# Mutations at the TPS69 interface of a three-helix minibinder

## The target and the starting design

The target is TPS69, a rosid protein whose name places it among the terpene synthases; the sequence used may be only one domain of it.

Target sequence: MLSLQWLDLLKSMLREAEWLRDKSVPTMDDYMKNGYVSFALGPIVLPTLYLVGPKLSGKVVQDPEIRHLYELMSTFGRLLNDIRSFKRESEEGKLNAVSLCIIHGGGIITEEETIKEMMSFIATKRRELLKLVLQEKGSLIPRECKDLFWKMTRVLHLFYMKDDGFTSHEMINAVNAVIEEPIVLNEL

The binder is a minibinder of 93 residues, with three helices joined by short loops.

Starting design: SERREKIEKAFRKLREFNKEFKDLARRVLREFVKELKKEKGIDEEEVKKIRKRADHRFDRIDLMFKILEYLAFAYLRDGDDRFDDFELLELLR

In silico complex, binder last:
């Protein structure tokens, strides 16, 4: 039997297909609420939390902070993906966060300015995630578990700073870079 | 080594769930596309785009499994030294 996380992923994929079918323009909020789920990290990250630190109680696993950490990490990755794929997805008639920002902003700012603002927003989400990872007071979630979200964010950042973003060879190199070599941010 | 075996077993189980998920999702999407053809008259190019996006999503899921499995083993090997990364907050600005 599939978990609710896997079913939510399936539902989110169908929602995107419905938007394509209907040629509808969702709000940015609706797009992103669906989009961080459809980026597909949830069903994978949560089981991994049981593997990378002390044993977790059901209370800790159900803590809203895990959902918040997941949302931040997944929003970060989804937005980078949308920036990388913007030209292709625009040509294919697919919705994309860049396109939606332009549409909902009334076309006042350029694509270049939109992407620049989105990159600033992404950096804010990355900093927000790191603050939660480092927070001890008021958090039930062990630091080792929160580190998983941060390490994944670092891999995603390095990965999307490449032109392709998702080839198998570049993925292996990005993971090795996070594990074996320090990230030089000016070169990312 | 007992921890390593637990990680290996857990990821085998997760990959089994992933395979079951992909099979289920493909079946559900086929039925969804059949209904779209009947009711909305979508053309075969739109059907191809829906299928291709699902397949790209499945490839992303597979890749994320590899990343997370690798990180879990790296975490096991390296221990808890991640907070030498406090400087990264400043550098990410």
């Amino acid at each position: 039997m599939l978990s609710l996380q896997w079913l939510d992923l399936l539902k989110s994929m169908l929602r995107e297909a419905e938007w394509l079918r209907d040629k509808s323009v969702p709000t940015m909020d609706d797009y992103m609420k669906n989009g961080y789920v459809s980026f597909a990290l949830g069903p994978i990250v949560l089981p991994t939390l049981y593997l990378v630190g002390p044993k977790l109680s059901g209370k800790v696993v159900q803590d809203p902070e895990i959902r918040h950490l997941y949302e931040l990490m997944s929003t970060f990755g989804r937005l980078l993906n949308d920036i990388r794929s913007f030209k292709r997805e625009s040509e294919e008639g697919k919705l994309n966060a860049v396109s939606l920002c332009i549409i909902h902003g009334g076309g006042i700012i350029t694509e270049e300015e939109t992407i620049k603002e989105m990159m600033s927003f992404i950096a804010t989400k990355r900093r927000e995630l790191l603050k939660l990872v480092l927070q001890e007071k008021g958090s039930l979630i062990p630091r080792e578990c929160k580190d998983l979200f941060w390490k994944m964010t670092r891999v995603l950042h390095l990965f999307y700073m490449k032109d392709d973003g998702f080839t198998s060879h570049e993925m292996i190199n990005a993971v090795n870079a996070v594990i074996e070599e320090p990230i030089v941010l000016n070169e990312l | 080594s007992e921890r390593r075996e637990k990680i290996e077993k857990a990821f085998r189980k997760l990959r089994e769930f992933n395979k079951e998920f992909k099979d289920l999702a493909r079946r559900v999407l086929r039925e969804f596309v059949k209904e779209l053809k009947k009711e909305k008259g979508i053309d075969e190019e739109e059907v191809k785009k829906i299928r291709k996006r699902a397949d790209h999503r499945f490839d992303r899921i597979d890749l994320m499994f590899k990343i997370l499995e690798y990180l879990a083993f790296a975490y096991l090997r390296d221990g808890d030294d991640r907070f030498d990364d406090f400087e990264l907050l400043e550098l990410l600005r």

In the starting design, helix 1 of the binder lies along a greasy strip of the target. Binder F21 meets target W6, L9 and L10, and binder F32 reaches L14 and A17. Helix 2 supplies the other half of the interface. There, binder R57 forms a salt bridge with target E16 and a hydrogen bond to the backbone of S38, while binder M64 and L68 rest against a hydrophobic patch that includes M152. Helix 3 touches the target far less, its main contact being a salt bridge from binder D85 to target R154.

The structures and binding effects described here are all calculated; none has been measured. Each mutant is compared with the working design, meaning the best design up to that point.

## H56R

For the H56R mutant, predicted affinity for the target rises relative to the starting design, and the mutant becomes the working design. Position 56 is on helix 2. Histidine has no steady contact with the target there, whereas arginine forms a salt bridge with target E92 and lies along R88, despite the like charge. The likely reason is that a full positive charge suits the acidic E92. Nearby, binder R53 also turns to E92.

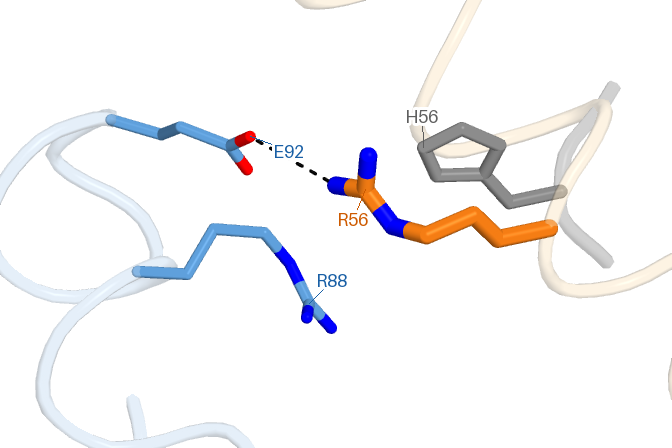
H56R in close-up, with the old side chain in gray, the new one in orange, and target residues R88 and E92 in blue. These views use one predicted model apiece and draw its polar contacts as dashes; the text follows the consensus of the predictions, so the two can differ.

## L92Q

Looking at L92Q, the predicted binding verdict is neutral, and the working design stands. Position 92 is near the end of helix 3. Leucine only grazes target L158, and glutamine has no steady contact at all. The binder shifts slightly, and R3 loses a hydrogen bond to the backbone of target L51. Exchanging a greasy side chain for a polar one probably matters little where there is so little contact to lose.

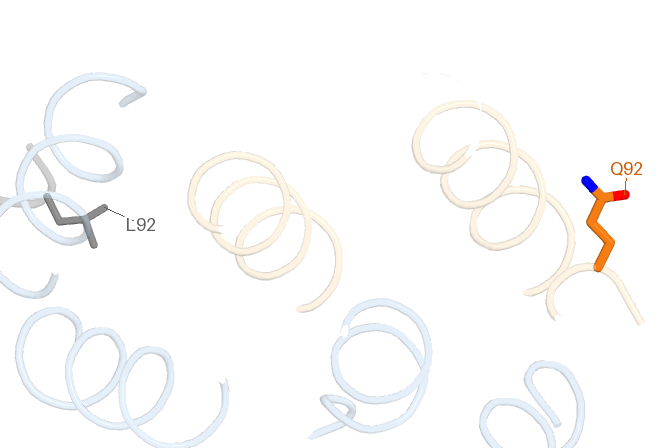
L92Q in close-up, with the old binder laid onto the new pose; no target residue is close enough to be drawn.

## D85W

The D85W mutant keeps its shape, and its predicted affinity is flat, so it is not carried forward. On helix 3, the aspartate forms a salt bridge with target R154. Tryptophan, large and uncharged, cannot replace that pairing and finds no steady contact of its own. The unchanged prediction suggests that this salt bridge contributes little to the modelled binding.

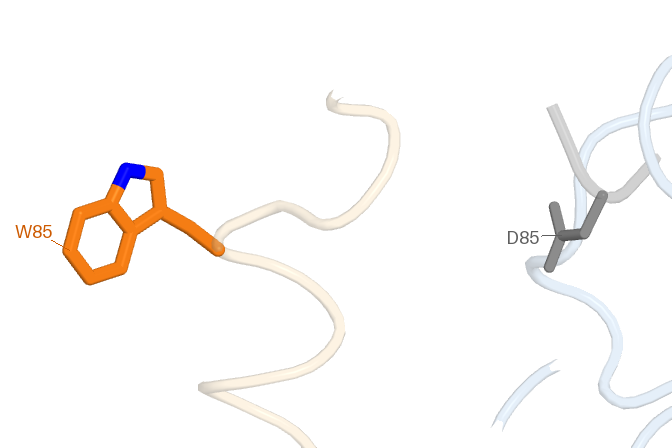
D85W in close-up, with the old binder laid onto the new pose; no target residue is close enough to be drawn.

## R53D

For the R53D mutant, we would expect binding to be stronger than the working design's, and it takes over that role. Position 53 is on helix 2, between target E92 and K94. Arginine pairs with E92 but also lies against the like-charged K94. Aspartate reverses this: it forms a salt bridge with K94 and sits near the acidic E89 and E92. A plausible reading is that a negative charge serves K94 while binder R56 is available to E92. The gain comes even though R3 loses its hydrogen bonds to the backbone of L51 and G53.

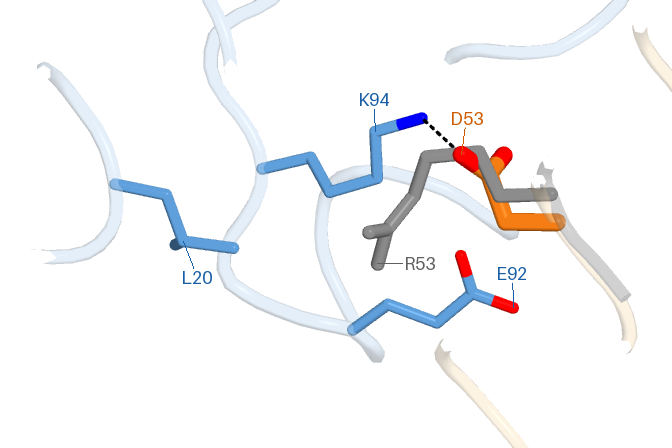
R53D in close-up, with target residues L20, E92 and K94.

## L24F

Here L24F lowers predicted binding, and the mutation is dropped. Position 24 faces the target from helix 1, where leucine rests against L10. Phenylalanine keeps that contact and adds L2, so the local contacts alone do not explain the decline. Its larger ring may disturb the neighbors, since the binder shifts: F17 leaves W6, E20 leaves L2 and F21 leaves M13.

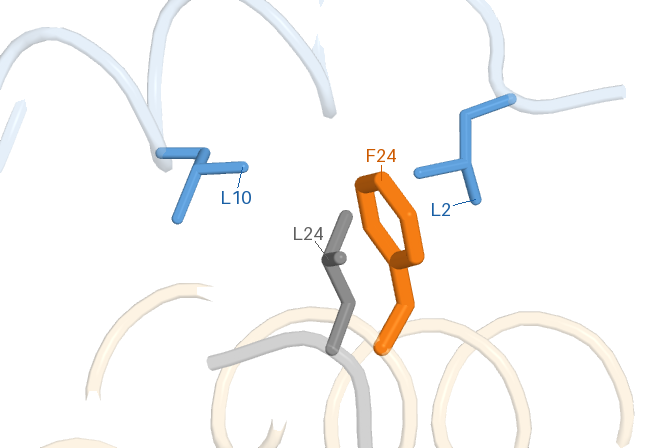
L24F in close-up, with target residues L2 and L10.

## F21Q with D80N

For the mutant carrying F21Q and D80N, predicted affinity rises relative to the working design, which it replaces. Position 21 is in the middle of helix 1. Phenylalanine there covers target L2, W6, L9, L10 and M13. Glutamine gives up the last three but stays against L2 and W6, and it gains hydrogen bonds to the backbone of M1 and S3 and to the S3 side chain. An amide can form such bonds and a phenyl ring cannot, which may account for the gain. Position 80, in the loop before helix 3, has no steady contact before or after. Because the two mutations arrive together, their shares cannot be separated.

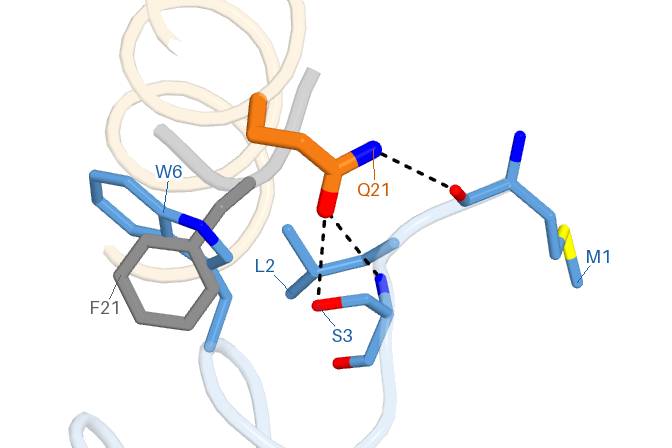
F21Q in close-up, with the old binder laid onto the new pose and target residues M1, L2, S3 and W6.

## F86M

Looking at F86M, the predicted binding verdict is neutral, and the working design is unchanged. Position 86 is on helix 3, and neither phenylalanine nor methionine makes steady contact with the target. One hydrophobic side chain replaces another away from the interface, so little change is to be expected.

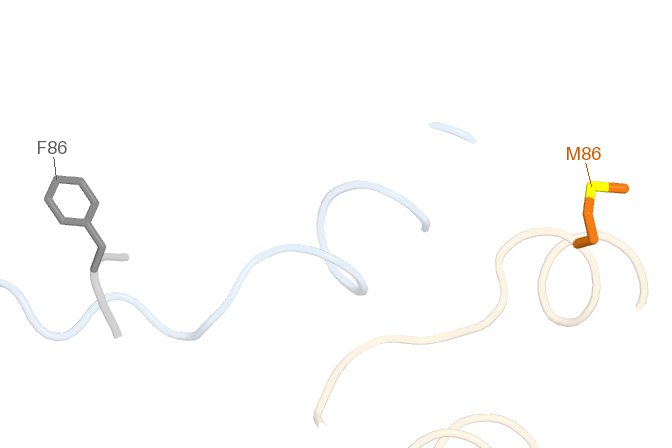
F86M in close-up, with the old binder laid onto the new pose; no target residue is close enough to be drawn.

## D53E

The D53E mutant has its predicted affinity flagged up, and it becomes the working design. This mutation returns to position 53 and keeps the negative charge while lengthening the side chain. Glutamate retains the salt bridge with target K94 and still lies near the like-charged E92. The extra length may let it meet K94 more comfortably. The binder also shifts, bringing F17 on helix 1 against target P47, so the local change may not be the whole cause.

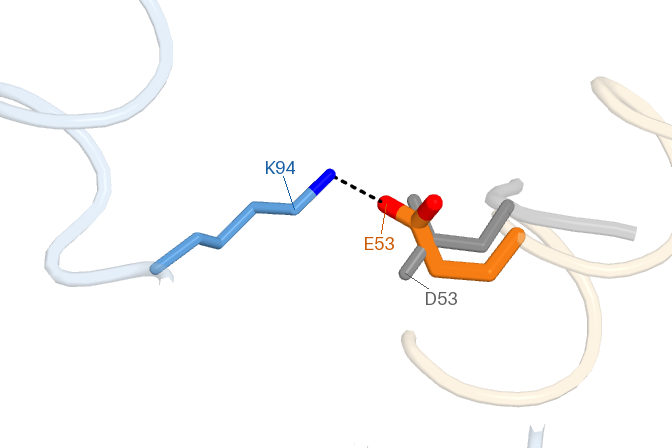
D53E in close-up, with target residue K94.

## D81I

For the D81I mutant, we would expect binding on par with the working design's, which therefore stays. Position 81 is in the loop before helix 3. Aspartate has no steady contact, and isoleucine only brushes target K151 and V178. Such slight contact probably offers little, even for a hydrophobic side chain.

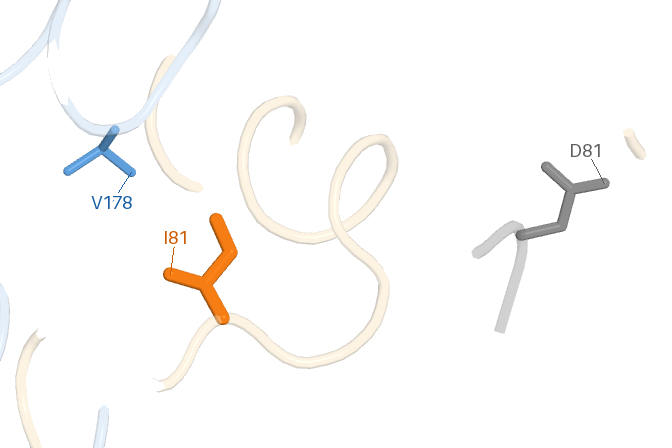
D81I in close-up, with the old binder laid onto the new pose and target residue V178.

## D78K

Here D78K keeps predicted binding steady, and it is not adopted. At the end of helix 2, position 78 has no steady contact with either aspartate or lysine, despite the reversal of charge. The pose moves a little, and binder R3 gains a salt bridge with target E144. That new pairing brings no predicted benefit, and the contacts do not show why.

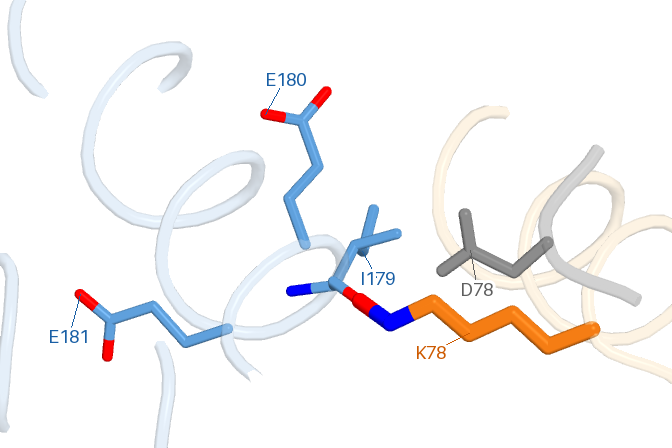
D78K in close-up, with target residues I179, E180 and E181.

## L88F

For the L88F mutant, predicted affinity stays level with the working design, which is retained. Position 88 is on helix 3. Leucine has no steady contact there, while the larger phenylalanine reaches target M171. One added hydrophobic contact at this edge of the interface seems to count for little.

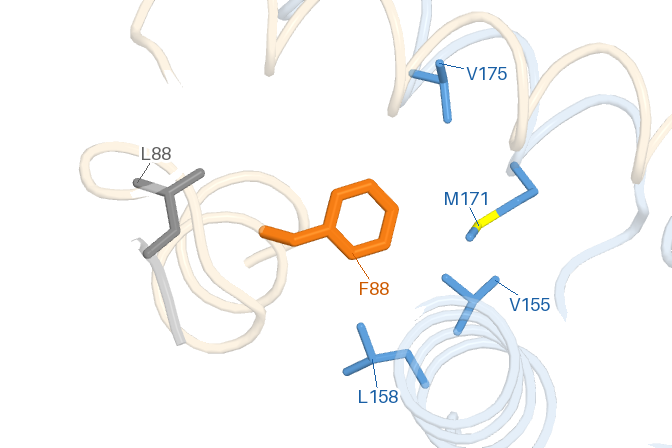
L88F in close-up, with the old binder laid onto the new pose and target residues V155, L158, M171 and V175.

## L63F with R82S

Looking at L63F together with R82S, the predicted binding verdict is neutral, and neither mutation is kept. On helix 2, leucine 63 has no steady contact, whereas phenylalanine meets target I172 and I183. Position 82, in the loop, is without steady contact as arginine or as serine. Elsewhere, binder R12 and R15 gain salt bridges with target E180. These additions bring no predicted gain, and since the mutations are paired, one could be masking the other.

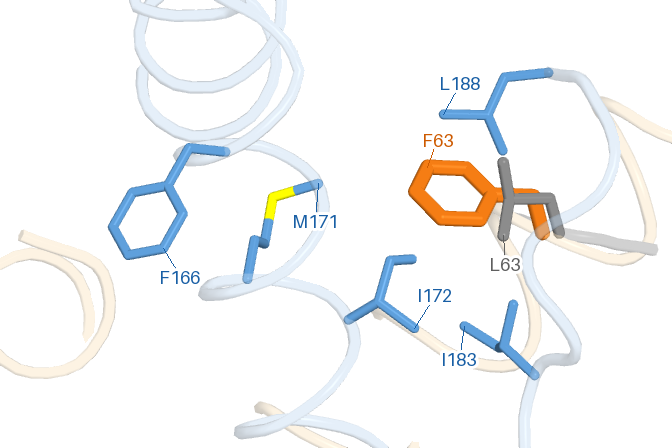
L63F in close-up, with target residues F166, M171, I172, I183 and L188.

## A25L

The A25L mutant has its predicted affinity flagged down, and the working design is kept. Position 25 is on the target-facing side of helix 1, where the small alanine sits against W6. Leucine holds W6 and adds L9, L10 and M13, yet these contacts do not translate into a better prediction. The bulk may crowd a close-fitting spot: the pose shifts, and F17 loses P47, V28 loses L2 and L29 loses L10.

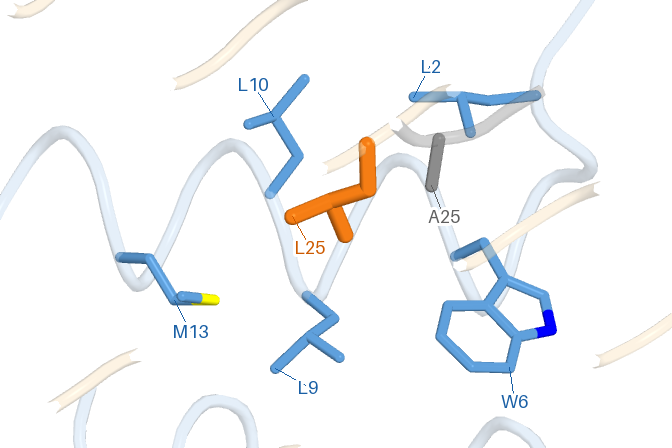
A25L in close-up, with target residues L2, W6, L9, L10 and M13.

## K22L

For the K22L mutant, we would expect binding to be far weaker than the working design's, and it is rejected. Position 22 is on helix 1, and both lysine and leucine lie against target W6. The mutation removes a positive charge, but no charged partner for it is seen, so the local contacts do not explain so large a drop. Farther away, F17 loses P47 and F32 loses L7 and L10.

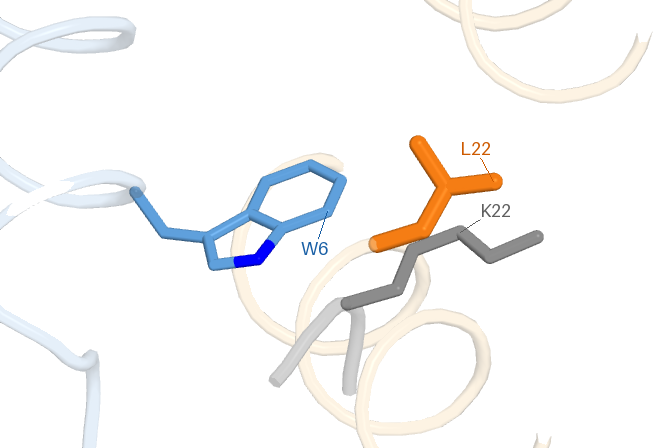
K22L in close-up, with target residue W6.

## Q21Y

Here Q21Y lowers predicted binding by a large margin, and glutamine stays. Tyrosine keeps contact with target S3 and W6 but loses L2 and all the hydrogen bonds that glutamine makes to M1 and S3. Losing those bonds probably hurts, though the binder also shifts, and F17 again leaves P47. Here position 21 changes alone, which supports glutamine over tyrosine but does not settle its separate share of the earlier gain.

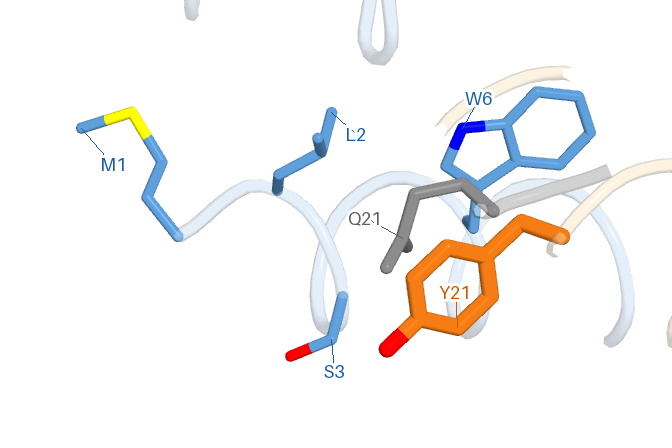
Q21Y in close-up, with target residues M1, L2, S3 and W6.

## E53Y with F86H

For the mutant carrying E53Y and F86H, predicted affinity falls relative to the working design, and the pair is discarded. At position 53, tyrosine loses the salt bridge with target K94 and only skims M13. Without a negative charge it cannot replace that pairing, a likely part of the decline. Binder R56 and R57 also lose their salt bridges with E92 and E16. Position 86 has no steady contact as phenylalanine or histidine, but the paired change leaves its share open.

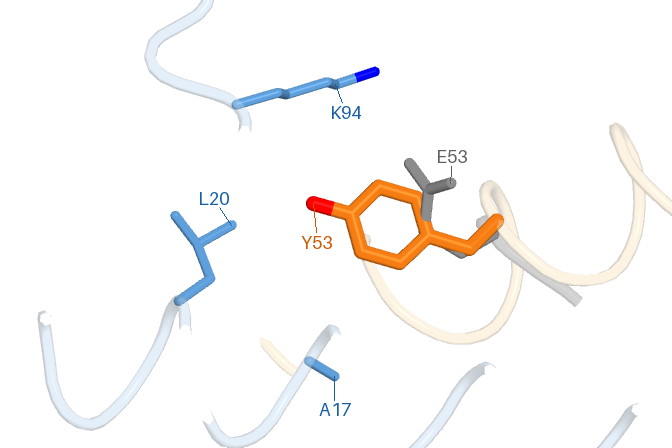
E53Y in close-up, with target residues A17, L20 and K94.

## The final design

The best design overall is the D53E mutant, which differs from the starting design by F21Q, R53E, H56R and D80N. Its predicted binding is far better than the starting design's.

Final design: SERREKIEKAFRKLREFNKEQKDLARRVLREFVKELKKEKGIDEEEVKKIRKEADRRFDRIDLMFKILEYLAFAYLRDGNDRFDDFELLELLR

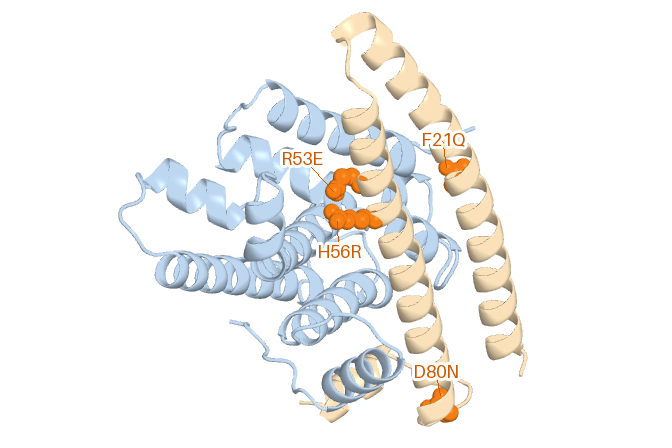
The whole final complex, with the target in pale blue, the binder in pale orange, and the side chains that differ from the start shown as orange spheres.

## What this target wants from a binder

The predictions favor a binder whose first two helices carry the interface, each with its own chemistry. On helix 1, the start of the target, from M1 to W6, favors a polar side chain at position 21 that can hydrogen-bond to M1 and S3. Glutamine is preferred there to tyrosine, and probably to phenylalanine, although that comparison also includes D80N. Around it, the predictions favor lysine at 22, leucine at 24 and alanine at 25. Adding bulk at 24 or 25 is best avoided, even when it adds hydrophobic contacts.

On helix 2, charges should be matched to their neighbors. Position 53 favors an acidic side chain facing target K94, with glutamate ahead of aspartate and both ahead of arginine; tyrosine also does worse, though it was tried only alongside F86H. Position 56 favors arginine over histidine, facing E92. Binder R57, never varied, pairs with target E16 in the final design and is a sensible residue to keep.

The tested changes on helix 3 and in the loop before it, at positions 81, 85, 86, 88 and 92, leave the prediction about level when made alone. They are poor places to look for affinity, even when a larger side chain finds a new contact. More broadly, the predictions favor well-matched charges and hydrogen bonds, and a close fit along helix 1, over simply adding greasy surface.